A tryptophan stands midway along the helical binding surface of this target, a DUF2513 domain-containing protein from Eubacteriales. Several side chains of the starting design, a three-helix minibinder of 74 residues, gather around it.

Target: MERDAKQTVLLAIYTEYQKDIPDMENAIKAANLGLEKNVFKVALDKLENEGLINGVEFRRGGNTAIPLTALTTYIKITPIGIRYVEDKLNIDGASTGEQKVKGLLSRFTEWGWEQLKDVAARTLAEMAKN

Starting binder: NLIDILIDQIQRFIRFLRLFEDIPGVERLLRILRRMLRVLRNEPEADRRRRFRRLFREFERARRRALRRARRDQ

Backbone model:
Amino acid sequence: MERDAKQTVLLAIYTEYQKDIPDMENAIKAANLGLEKNVFKVALDKLENEGLINGVEFRRGGNTAIPLTALTTYIKITPIGIRYVEDKLNIDGASTGEQKVKGLLSRFTEWGWEQLKDVAARTLAEMAKN
Amino acid sequence: NLIDILIDQIQRFIRFLRLFEDIPGVERLLRILRRMLRVLRNEPEADRRRRFRRLFREFERARRRALRRARRDQ
């Protein structure tokens, strides 16, 4: 299922937050998430405005609404953000961080495999016609 | 075309799996997916189907192994 940029960024922050020692600077990058840089920065800005995350360090110019830079080092997901993700994905909030991450891995790997399998089988069949 | 769609799906899969790269077994999954991209983009048409099919089967085995590993800890 296709997700918008804001949801993609929030999910990444949620997943990293479940680790014993999160590394937001290295995990939360536009390139890692497949997002254009301005789309990524605006997504962070929106998430913070909505109270789903905090701790983004923005640098802004006077002539644009789009931040010049967005530092991700100290990002934290808020309790509201956690509840939003867990409600949307049916994650048991009582589970350990390790259990939550392993469950997400299983769900996304299975979903991604089903999508990949279908397209790959069709592509291999098309290649065989030559 | 189908190859472009396949490349896009592999790239999306890589983006999601990067979130879990510290979990055992996931690094191998990422390596196989990246090899798939190289084959689809760079290999001559004569070898592309064979090499991709081999990587596809390799990924399926690695995926099952990684998921069994994750479930044992639950």
């Amino acid at each position: 299922m296709e997700r918008d940029a804001k949801q993609t960024v929030l999910l990444a922050i949620y997943t990293e937050y479940q680790k014993d020692i999160p590394d937001m600077e290295n995990a939360i990058k536009a390139a890692n998430l497949g997002l254009e840089k301005n789309v990524f920065k605006v997504a962070l800005d929106k998430l913070e405005n909505e109270g789903l995350i905090n701790g983004v360090e923005f640098r802004r110019g006077g002539n644009t609404a789009i931040p010049l830079t967005a530092l991700t080092t100290y990002i934290k997901i808020t309790p509201i953000g956690i509840r939003y993700v867990e409600d949307k994905l049916n994650i048991d909030g009582a589970s350990t961080g390790e259990q939550k991450v392993k469950g997400l891995l299983s769900r996304f790997t299975e979903w991604g495999w089903e999508q990949l399998k279908d397209v790959a089988a069709r592509t291999l069949a098309e290649m065989a016609k030559n | 075309n189908l190859i472009d769609i396949l490349i896009d799906q592999i790239q999306r899969f890589i983006r999601f799996l990067r979130l879990f790269e510290d979990i055992p077994g996931v690094e191998r999954l990422l390596r196989i997916l990246r090899r798939m991209l190289r084959v689809l983009r760079n290999e001559p048409e004569a070898d592309r189907r064979r090499r991709f099919r081999r990587l596809f089967r390799e990924f399926e085995r690695a995926r099952r192994r990684a998921l069994r590993r994750a479930r044992r800890d639950q």

All structures and outcomes here are computer predictions of binding, and none has been measured. Each mutant is built on and compared with the baseline, the best design so far. Mutated residues belong to the binder, and the partners they contact, including that tryptophan, Trp113, belong to the target.

Problem. Leu19 in helix 1 rests on Ala12, while Glu21 in the following loop has no steady partner. What do Leu19Ile and Glu21Arg do?

Solution. They are predicted to stabilize the complex, and both enter the baseline. Ile19 meets Leu11, Ala12 and Thr15, and Arg21 reaches Asn32. Isoleucine's branching may suit this largely nonpolar patch, although either mutation could be responsible.

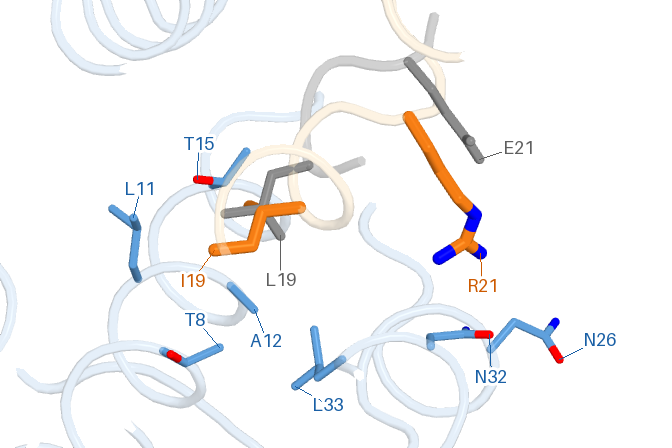
Leu19Ile and Glu21Arg near target Leu11, Ala12, Thr15 and Asn32, with old side chains gray, new ones orange and target residues blue. Each close-up shows one of several predicted models, with close polar atoms joined by dashes; the discussion ignores those that don't recur across predictions.

Problem. Arg18 in helix 1 touches Asn32, Val26 in helix 2 touches Leu105, and Glu60 in helix 3 touches Trp113. How do Arg18Lys, Val26Leu and Glu60Arg fare?

Solution. The modelled interaction gets weaker. All three keep their partners, and Lys18 adds a hydrogen bond to the Ala31 backbone, while binder Arg21 trades Asn32 for Asn26. These contacts do not explain the decline.

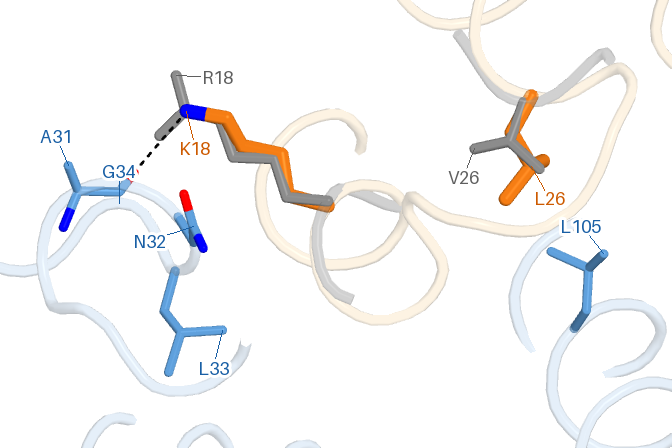
Arg18Lys and Val26Leu with target Ala31, Asn32 and Leu105.

Problem. Phe20 in helix 1 sits among Thr15, Val101, Leu104, Leu105 and Phe108, and Arg21 lies against Asn32. What follows from Phe20Tyr and Arg21His?

Solution. The pair is predicted to be tolerated, without gain, so the baseline stays. Tyr20 keeps every partner except Phe108, and His21 lets go of Asn32. Retaining an aromatic ring probably preserves the fit in this hydrophobic pocket.

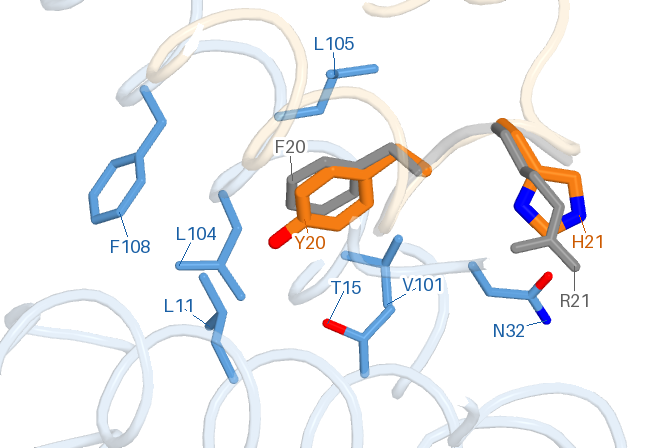
Phe20Tyr and Arg21His with target Thr15, Asn32, Leu105 and Phe108.

Problem. In helix 1, Arg12 grazes Trp111 and Phe13 covers Thr109, Gly112, Trp113 and Leu116. Val26 meets Leu105, and Phe56 in helix 3 spans Trp113, Leu116, Lys117 and Ala120. What of Arg12Tyr, Phe13Leu, Val26Asn and Phe56Ser?

Solution. This mutant is predicted to bind far worse. Tyr12 finds Arg3, but Leu13 retains only Gly112, Ser56 only Trp113, and Asn26 no steady partner. Removing two rings from around Trp113 is a likely cause.

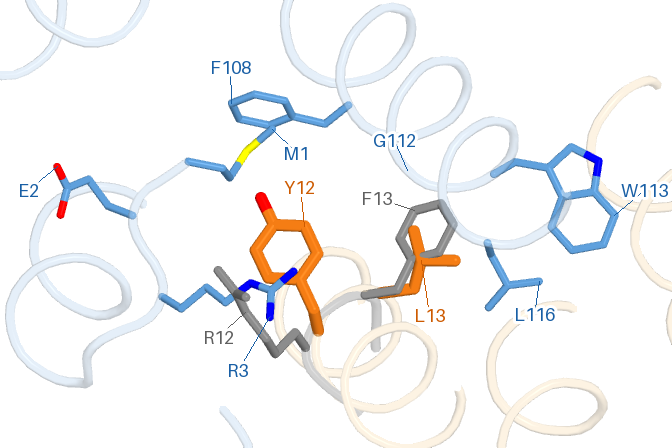
Phe13Leu and Arg12Tyr with target Arg3, Gly112 and Trp113.

Problem. Gln9 in helix 1 brushes Gln115 and Val119, Phe13 lies over Gly112 and its neighbours, and Arg53 in helix 3 touches Leu124. Do Gln9Val, Phe13Tyr and Arg53Glu help or hurt?

Solution. They come out ahead in the prediction and join the baseline. Tyr13 keeps the ring's contacts and hydrogen-bonds to the backbone of Thr109 and Trp113. Val9 settles against Gln115 and Leu116, Glu53 stays on Leu124, and binder Met36 and Phe59 also reach Leu116. Both the hydrogen bonds and the fuller burial of Leu116 may contribute.

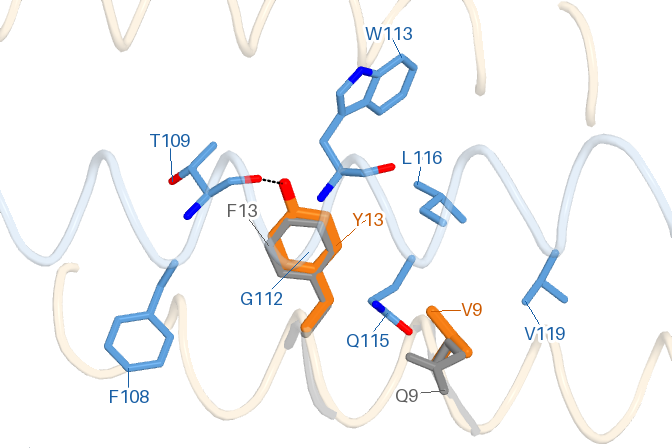
Phe13Tyr and Gln9Val with target Thr109, Trp113, Gln115 and Leu116.

Problem. Tyr13 and Phe56 both contact Trp113 and Leu116, while Leu67 in helix 3 rests on Ser106 and Thr109. What happens with Tyr13Ser, Phe56Gln and Leu67Tyr?

Solution. They are predicted to destabilize the complex severely. Ser13 and Gln56 scarcely reach the target. Tyr67 gains a hydrogen bond to Glu110, apparently too little to replace the aromatic packing and backbone bonds lost at the centre.

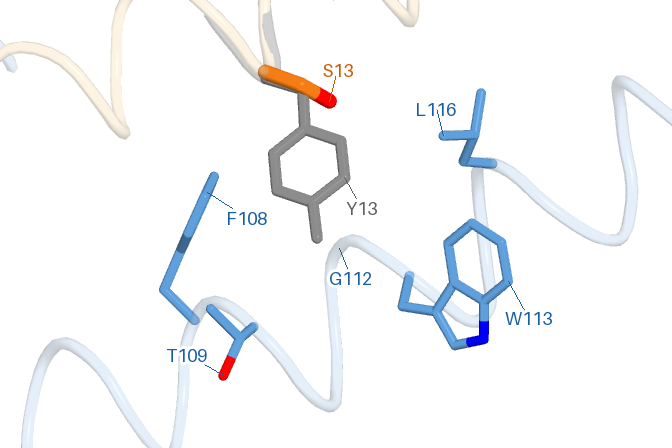
Tyr13Ser with target Phe108, Thr109, Trp113 and Leu116.

Problem. Leu2, at the start of helix 1, touches Arg122, Thr123 and Glu126. Tyr13 bonds to Thr109 and Trp113, and Glu53 meets Leu124. How do Leu2Met, Tyr13Gln and Glu53Ala compare with the baseline?

Solution. They come out behind in the prediction. Met2 and Ala53 keep their partners, but Gln13 contacts only Gly112, bonding to its backbone. A flexible polar chain seems a poor substitute for a broad ring, even when it can hydrogen-bond.

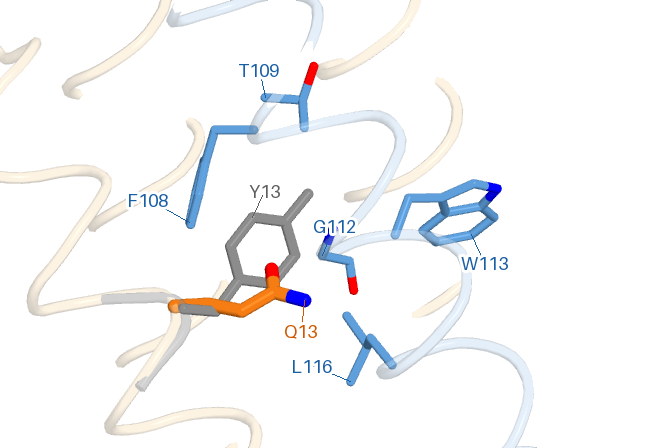
Tyr13Gln with target Thr109, Gly112 and Trp113.

Problem. Ile5 in helix 1 leans on Val119. In helix 3, Phe59 touches Trp113 and Leu116, and Arg71 skims Ser106. What is the effect of Ile5Met, Phe59Trp and Arg71Leu?

Solution. The modelled interaction gets much weaker. Met5 only grazes the target, Trp59 loses Leu116, and Leu71 has no lasting contact. The larger indole may disturb the packing beside Trp113, but these modest losses do not fully explain so large a drop.

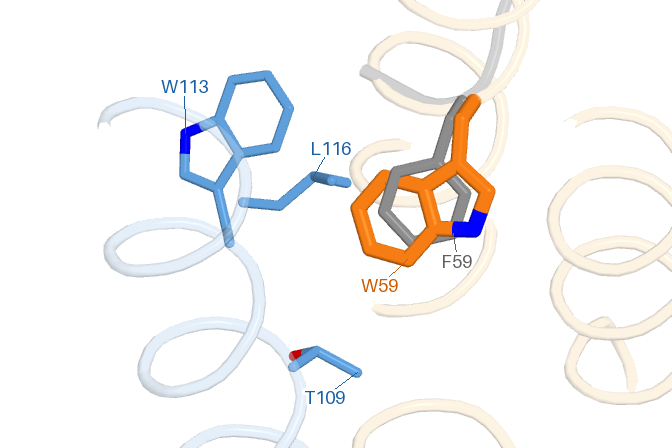
Phe59Trp with target Thr109, Trp113 and Leu116.

Problem. Leu2 lies along Arg122, Thr123 and Glu126, and Ile5 on Val119. Arg18 bonds to the backbone of Ala31 and Asn32, and Phe52 in helix 3 covers Ala120 and Leu124. What do Leu2Phe, Ile5Tyr, Arg18His and Phe52Met bring?

Solution. The set is predicted to be damaging. Tyr5 holds Val119, but Phe2 loses Arg122, His18 lacks the backbone bonds, and Met52 hardly reaches Leu124. Uncovering the nonpolar patch beneath Phe52 is one plausible cause.

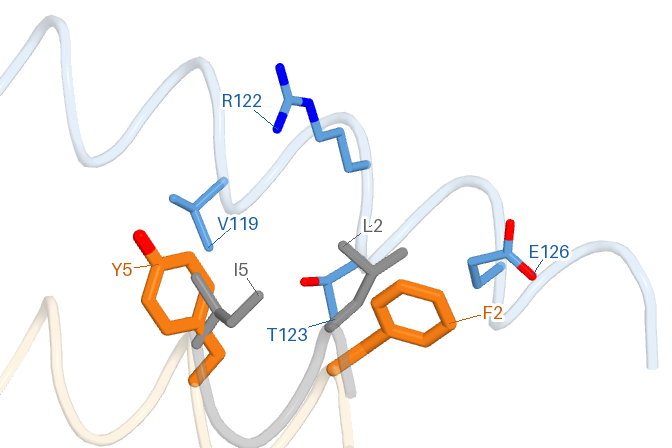
Leu2Phe and Ile5Tyr with target Val119, Arg122, Thr123 and Glu126.

Problem. Phe20 occupies the pocket around Leu104 and Leu105, and Arg21 touches Asn32. What if Phe20Asp accompanies Arg21His?

Solution. The mutant is predicted to bind far worse. Asp20 merely brushes Val101, and His21 has no steady partner. Since Arg21His is tolerated alongside Tyr20 on an earlier baseline, aspartate is the likely cause: it is too short to fill the pocket, and its charge is costly to bury.

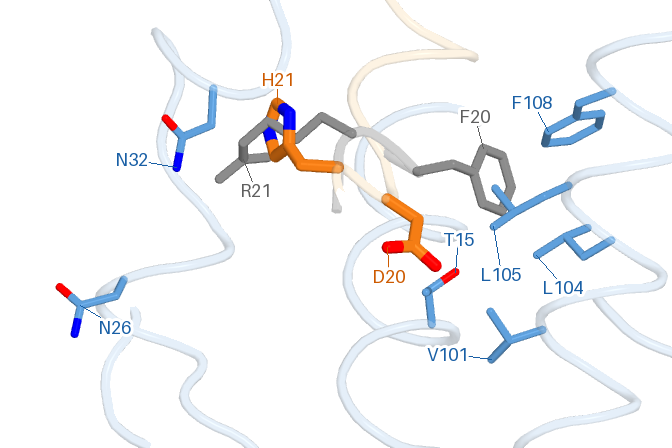
Phe20Asp and Arg21His with target Asn32, Val101, Leu104 and Leu105.

Problem. Leu2 touches Arg122, Thr123 and Glu126, and Phe56 touches Trp113, Leu116, Lys117 and Ala120. How do Leu2Met and Phe56Leu fare?

Solution. They come out level in the prediction and are not kept. Met2 retains its partners and bonds to Thr123 through its own backbone, while Leu56 gives up only Lys117. Position 56 appears to need hydrophobic bulk more than aromaticity.

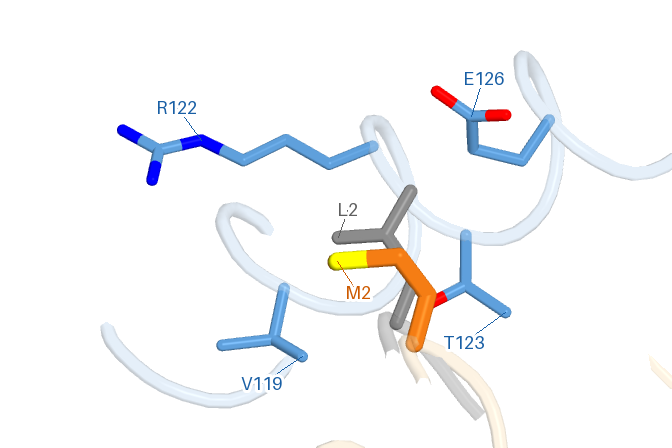
Leu2Met with target Arg122, Thr123 and Glu126.

Problem. Phe20 fills its pocket, Glu53 meets Leu124, Phe56 adjoins Trp113, and Ala70 in helix 3 just reaches Lys102. What results from Phe20Ile, Glu53Trp, Phe56Trp and Ala70Gln?

Solution. Together they are predicted to be very damaging. Both tryptophans keep the old contacts and Gln70 meets Lys102 and Leu105, but Ile20 loses Thr15 and Val101, and binder Tyr13 parts from Trp113. An underfilled pocket and crowding by Trp56 could both be involved.

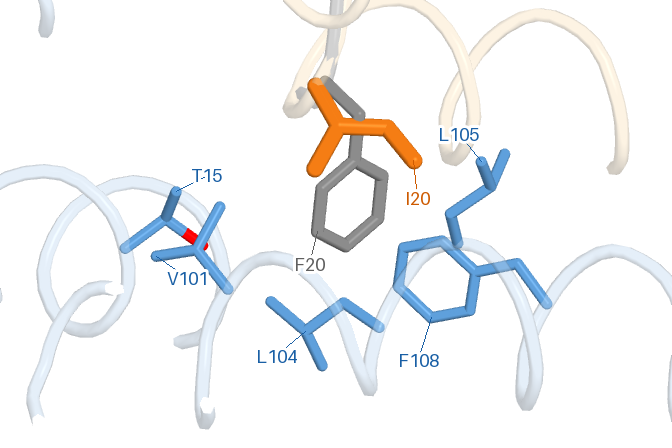
Phe20Ile with target Thr15, Val101, Leu104, Leu105 and Phe108.

Problem. Leu17 in helix 1 lightly touches Leu105 and Thr109, and Phe56 stretches from Trp113 to Ala120. What do Leu17Gln and Phe56Trp do?

Solution. They are predicted to destabilize the complex. Gln17 hydrogen-bonds to Thr109 and Trp56 keeps its partners, yet binder Tyr13 loses its bond to the Trp113 backbone. That loss occurs in both Trp56 mutants, suggesting that the bigger ring disturbs the tyrosine's fit.

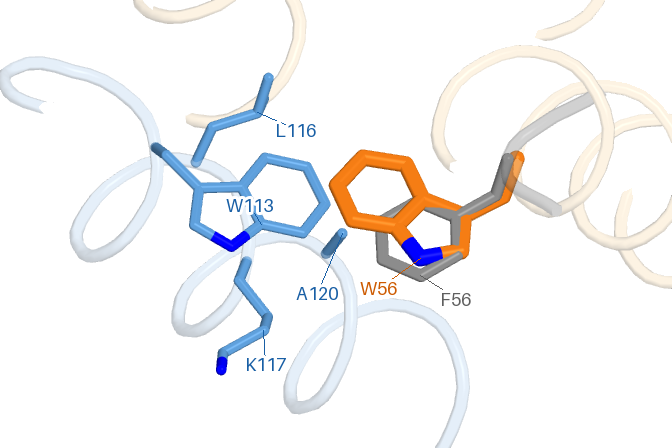
Phe56Trp with target Trp113, Leu116, Lys117 and Ala120.

Problem. Leu6 in helix 1 sits on Val119, Ala120 and Thr123, Val26 on Leu105, and Glu53 on Leu124. Where do Leu6Tyr, Val26Phe and Glu53Val lead?

Solution. The mutant comes out far behind in the prediction. All three keep their partners and Tyr6 adds a bond to the Leu116 backbone, but binder Leu2, Val9 and Leu67 lose Thr123, Leu116 and Ser106, respectively. Added bulk, perhaps at position 26, may shift the helices, though the contacts leave this unsettled.

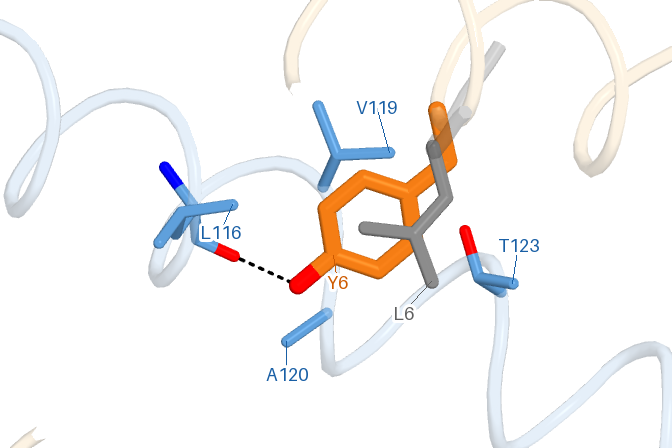
Leu6Tyr with target Leu116, Val119, Ala120 and Thr123.

Problem. In helix 1, Leu6 contacts Val119, Ala120 and Thr123, Ile10 contacts Leu116, and Arg12 contacts Trp111. Arg71 grazes Ser106. What about Leu6Phe, Ile10Val, Arg12Lys and Arg71Leu?

Solution. This combination is predicted to bind worse. Phe6 adds Leu116, but Val10 nearly loses it, Lys12 leaves Trp111, and Leu71 has no regular partner. Thinner packing along helix 1 may outweigh what the new ring adds.

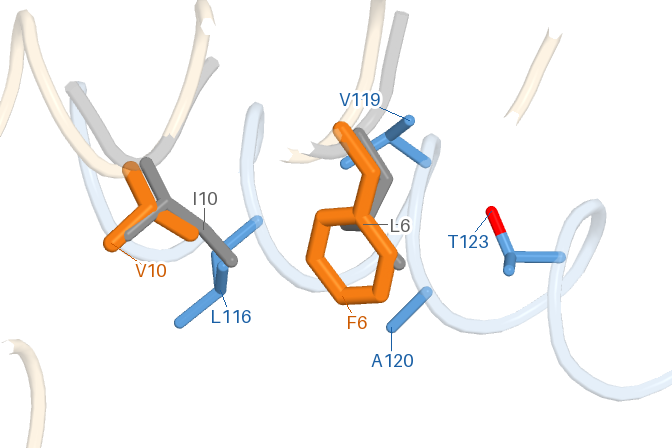
Leu6Phe and Ile10Val with target Leu116, Val119, Ala120 and Thr123.

Problem. Arg49 in helix 3 lies on Met127 and Ala128, and Glu53 on Leu124. Leu2 adjoins Thr123, and Phe56 adjoins Trp113. How do Leu2Met, Arg49Ile, Glu53Arg and Phe56Leu perform?

Solution. They are predicted to be tolerated, and the baseline stands. Ile49 adds Leu124 and Arg53 keeps it, while Met2 loses Glu126 and Leu56 loses Lys117. The hydrophobic surface remains mostly covered, and the sign of the charge at position 53 seems to matter little.

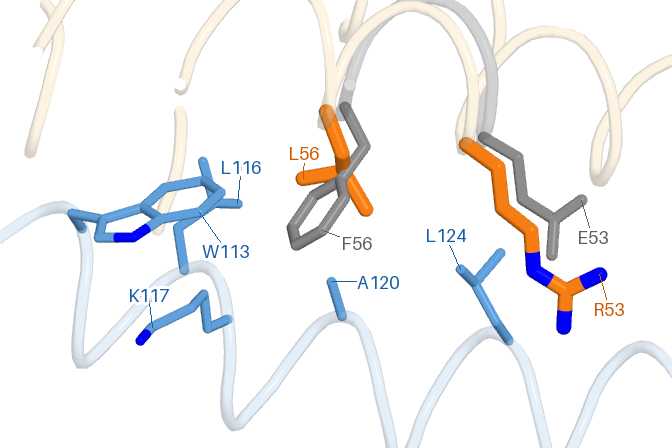
Phe56Leu and Glu53Arg with target Trp113, Ala120 and Leu124.

Problem. Leu6 rests on Val119, Ala120 and Thr123, and Glu60 on Trp113. What happens when Leu6Tyr is paired with Glu60Gly?

Solution. The modelled interaction stays about the same, and neither is adopted. Tyr6 exchanges Thr123 for Leu116 and bonds to the Ala120 backbone, while Gly60 all but leaves Trp113. Unless these effects cancel, the earlier Tyr6 mutant probably owes its drop to the accompanying mutations.

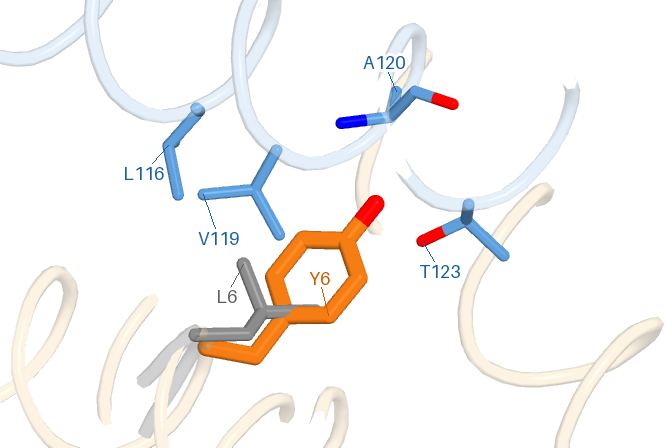
Leu6Tyr beside target Leu116, Val119, Ala120 and Thr123.

Problem. Arg18 hydrogen-bonds to the backbone of Ala31 and Asn32, and Glu45 in helix 3 skims Asn130. Do Arg18Leu and Glu45Leu matter?

Solution. The mutant is predicted to bind about equally well, leaving the baseline in place. Leu18 makes only glancing contact, and Leu45 none that lasts. Arg18's bonds may be worth little because water can replace them at the edge of the interface.

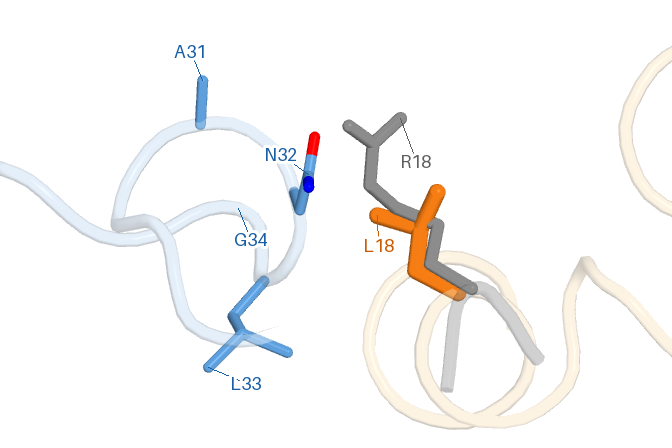
Arg18Leu with target Ala31, Asn32, Leu33 and Gly34.

Problem. Phe16 in helix 1 touches Leu11 and Phe108. In helix 3, Glu45 brushes Asn130, Arg48 meets Met127, and Ala66 has no steady partner. What do Phe16Ile, Glu45Ile, Arg48Ala and Ala66Leu do?

Solution. They are predicted to be advantageous, and all four enter the baseline. Ile16 keeps Phe108, Ile45 takes over Met127 as Ala48 recedes, and Leu66 reaches Leu105. New nonpolar contacts toward both ends of helix 3 may explain the gain, though no mutation is tested alone.

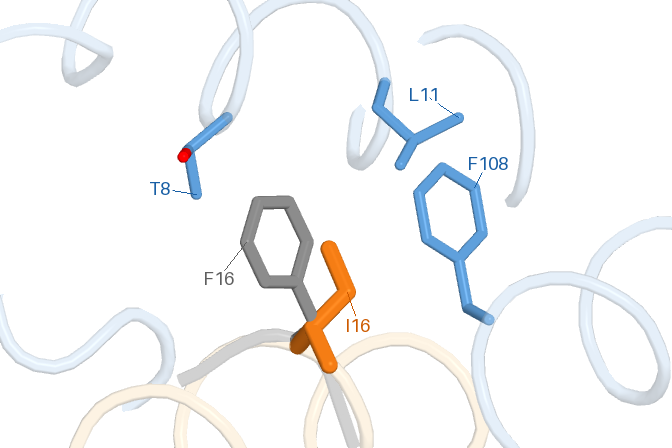
Phe16Ile with target Thr8, Leu11 and Phe108.

That mutant is the best design overall, predicted to bind far better than the start and with a confidently modelled interface. It carries Gln9Val, Phe13Tyr, Phe16Ile, Leu19Ile, Glu21Arg, Glu45Ile, Arg48Ala, Arg53Glu and Ala66Leu.

Final binder: NLIDILIDVIQRYIRILRIFRDIPGVERLLRILRRMLRVLRNEPIADARRRFERLFREFERARRRLLRRARRDQ

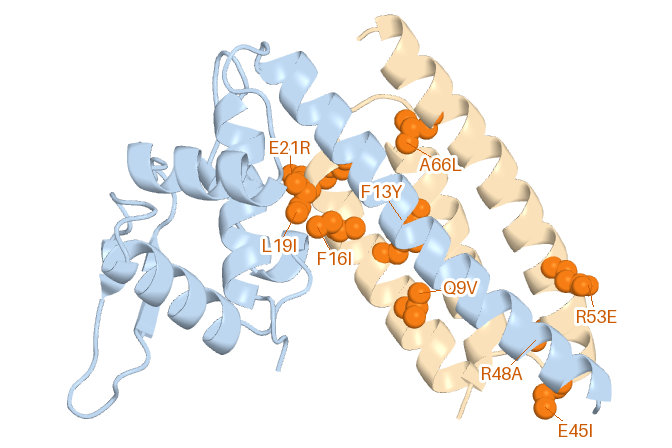
The final complex, with the target pale blue, the binder pale orange and side chains that differ from the start as orange spheres.

The predictions favor a binder anchored at positions 13, 20 and 56, although each preference is inferred from mutations made in groups. Position 13 does best with tyrosine, which lies against target Trp113 and Leu116 while bonding to the backbone. Position 20 suits phenylalanine or tyrosine in the target's pocket around Leu104 and Leu105, and position 56 suits phenylalanine or leucine. Around these anchors, the favored design places aliphatic side chains at binder positions 9, 10, 16, 19, 45 and 66, and keeps Val26, Phe52 and Phe59. Binder positions 18, 49 and 53 look more permissive. The predictions disfavor small or flexible polar residues at the anchors, a negative charge at position 20, and extra bulk at positions 26, 56 and 59.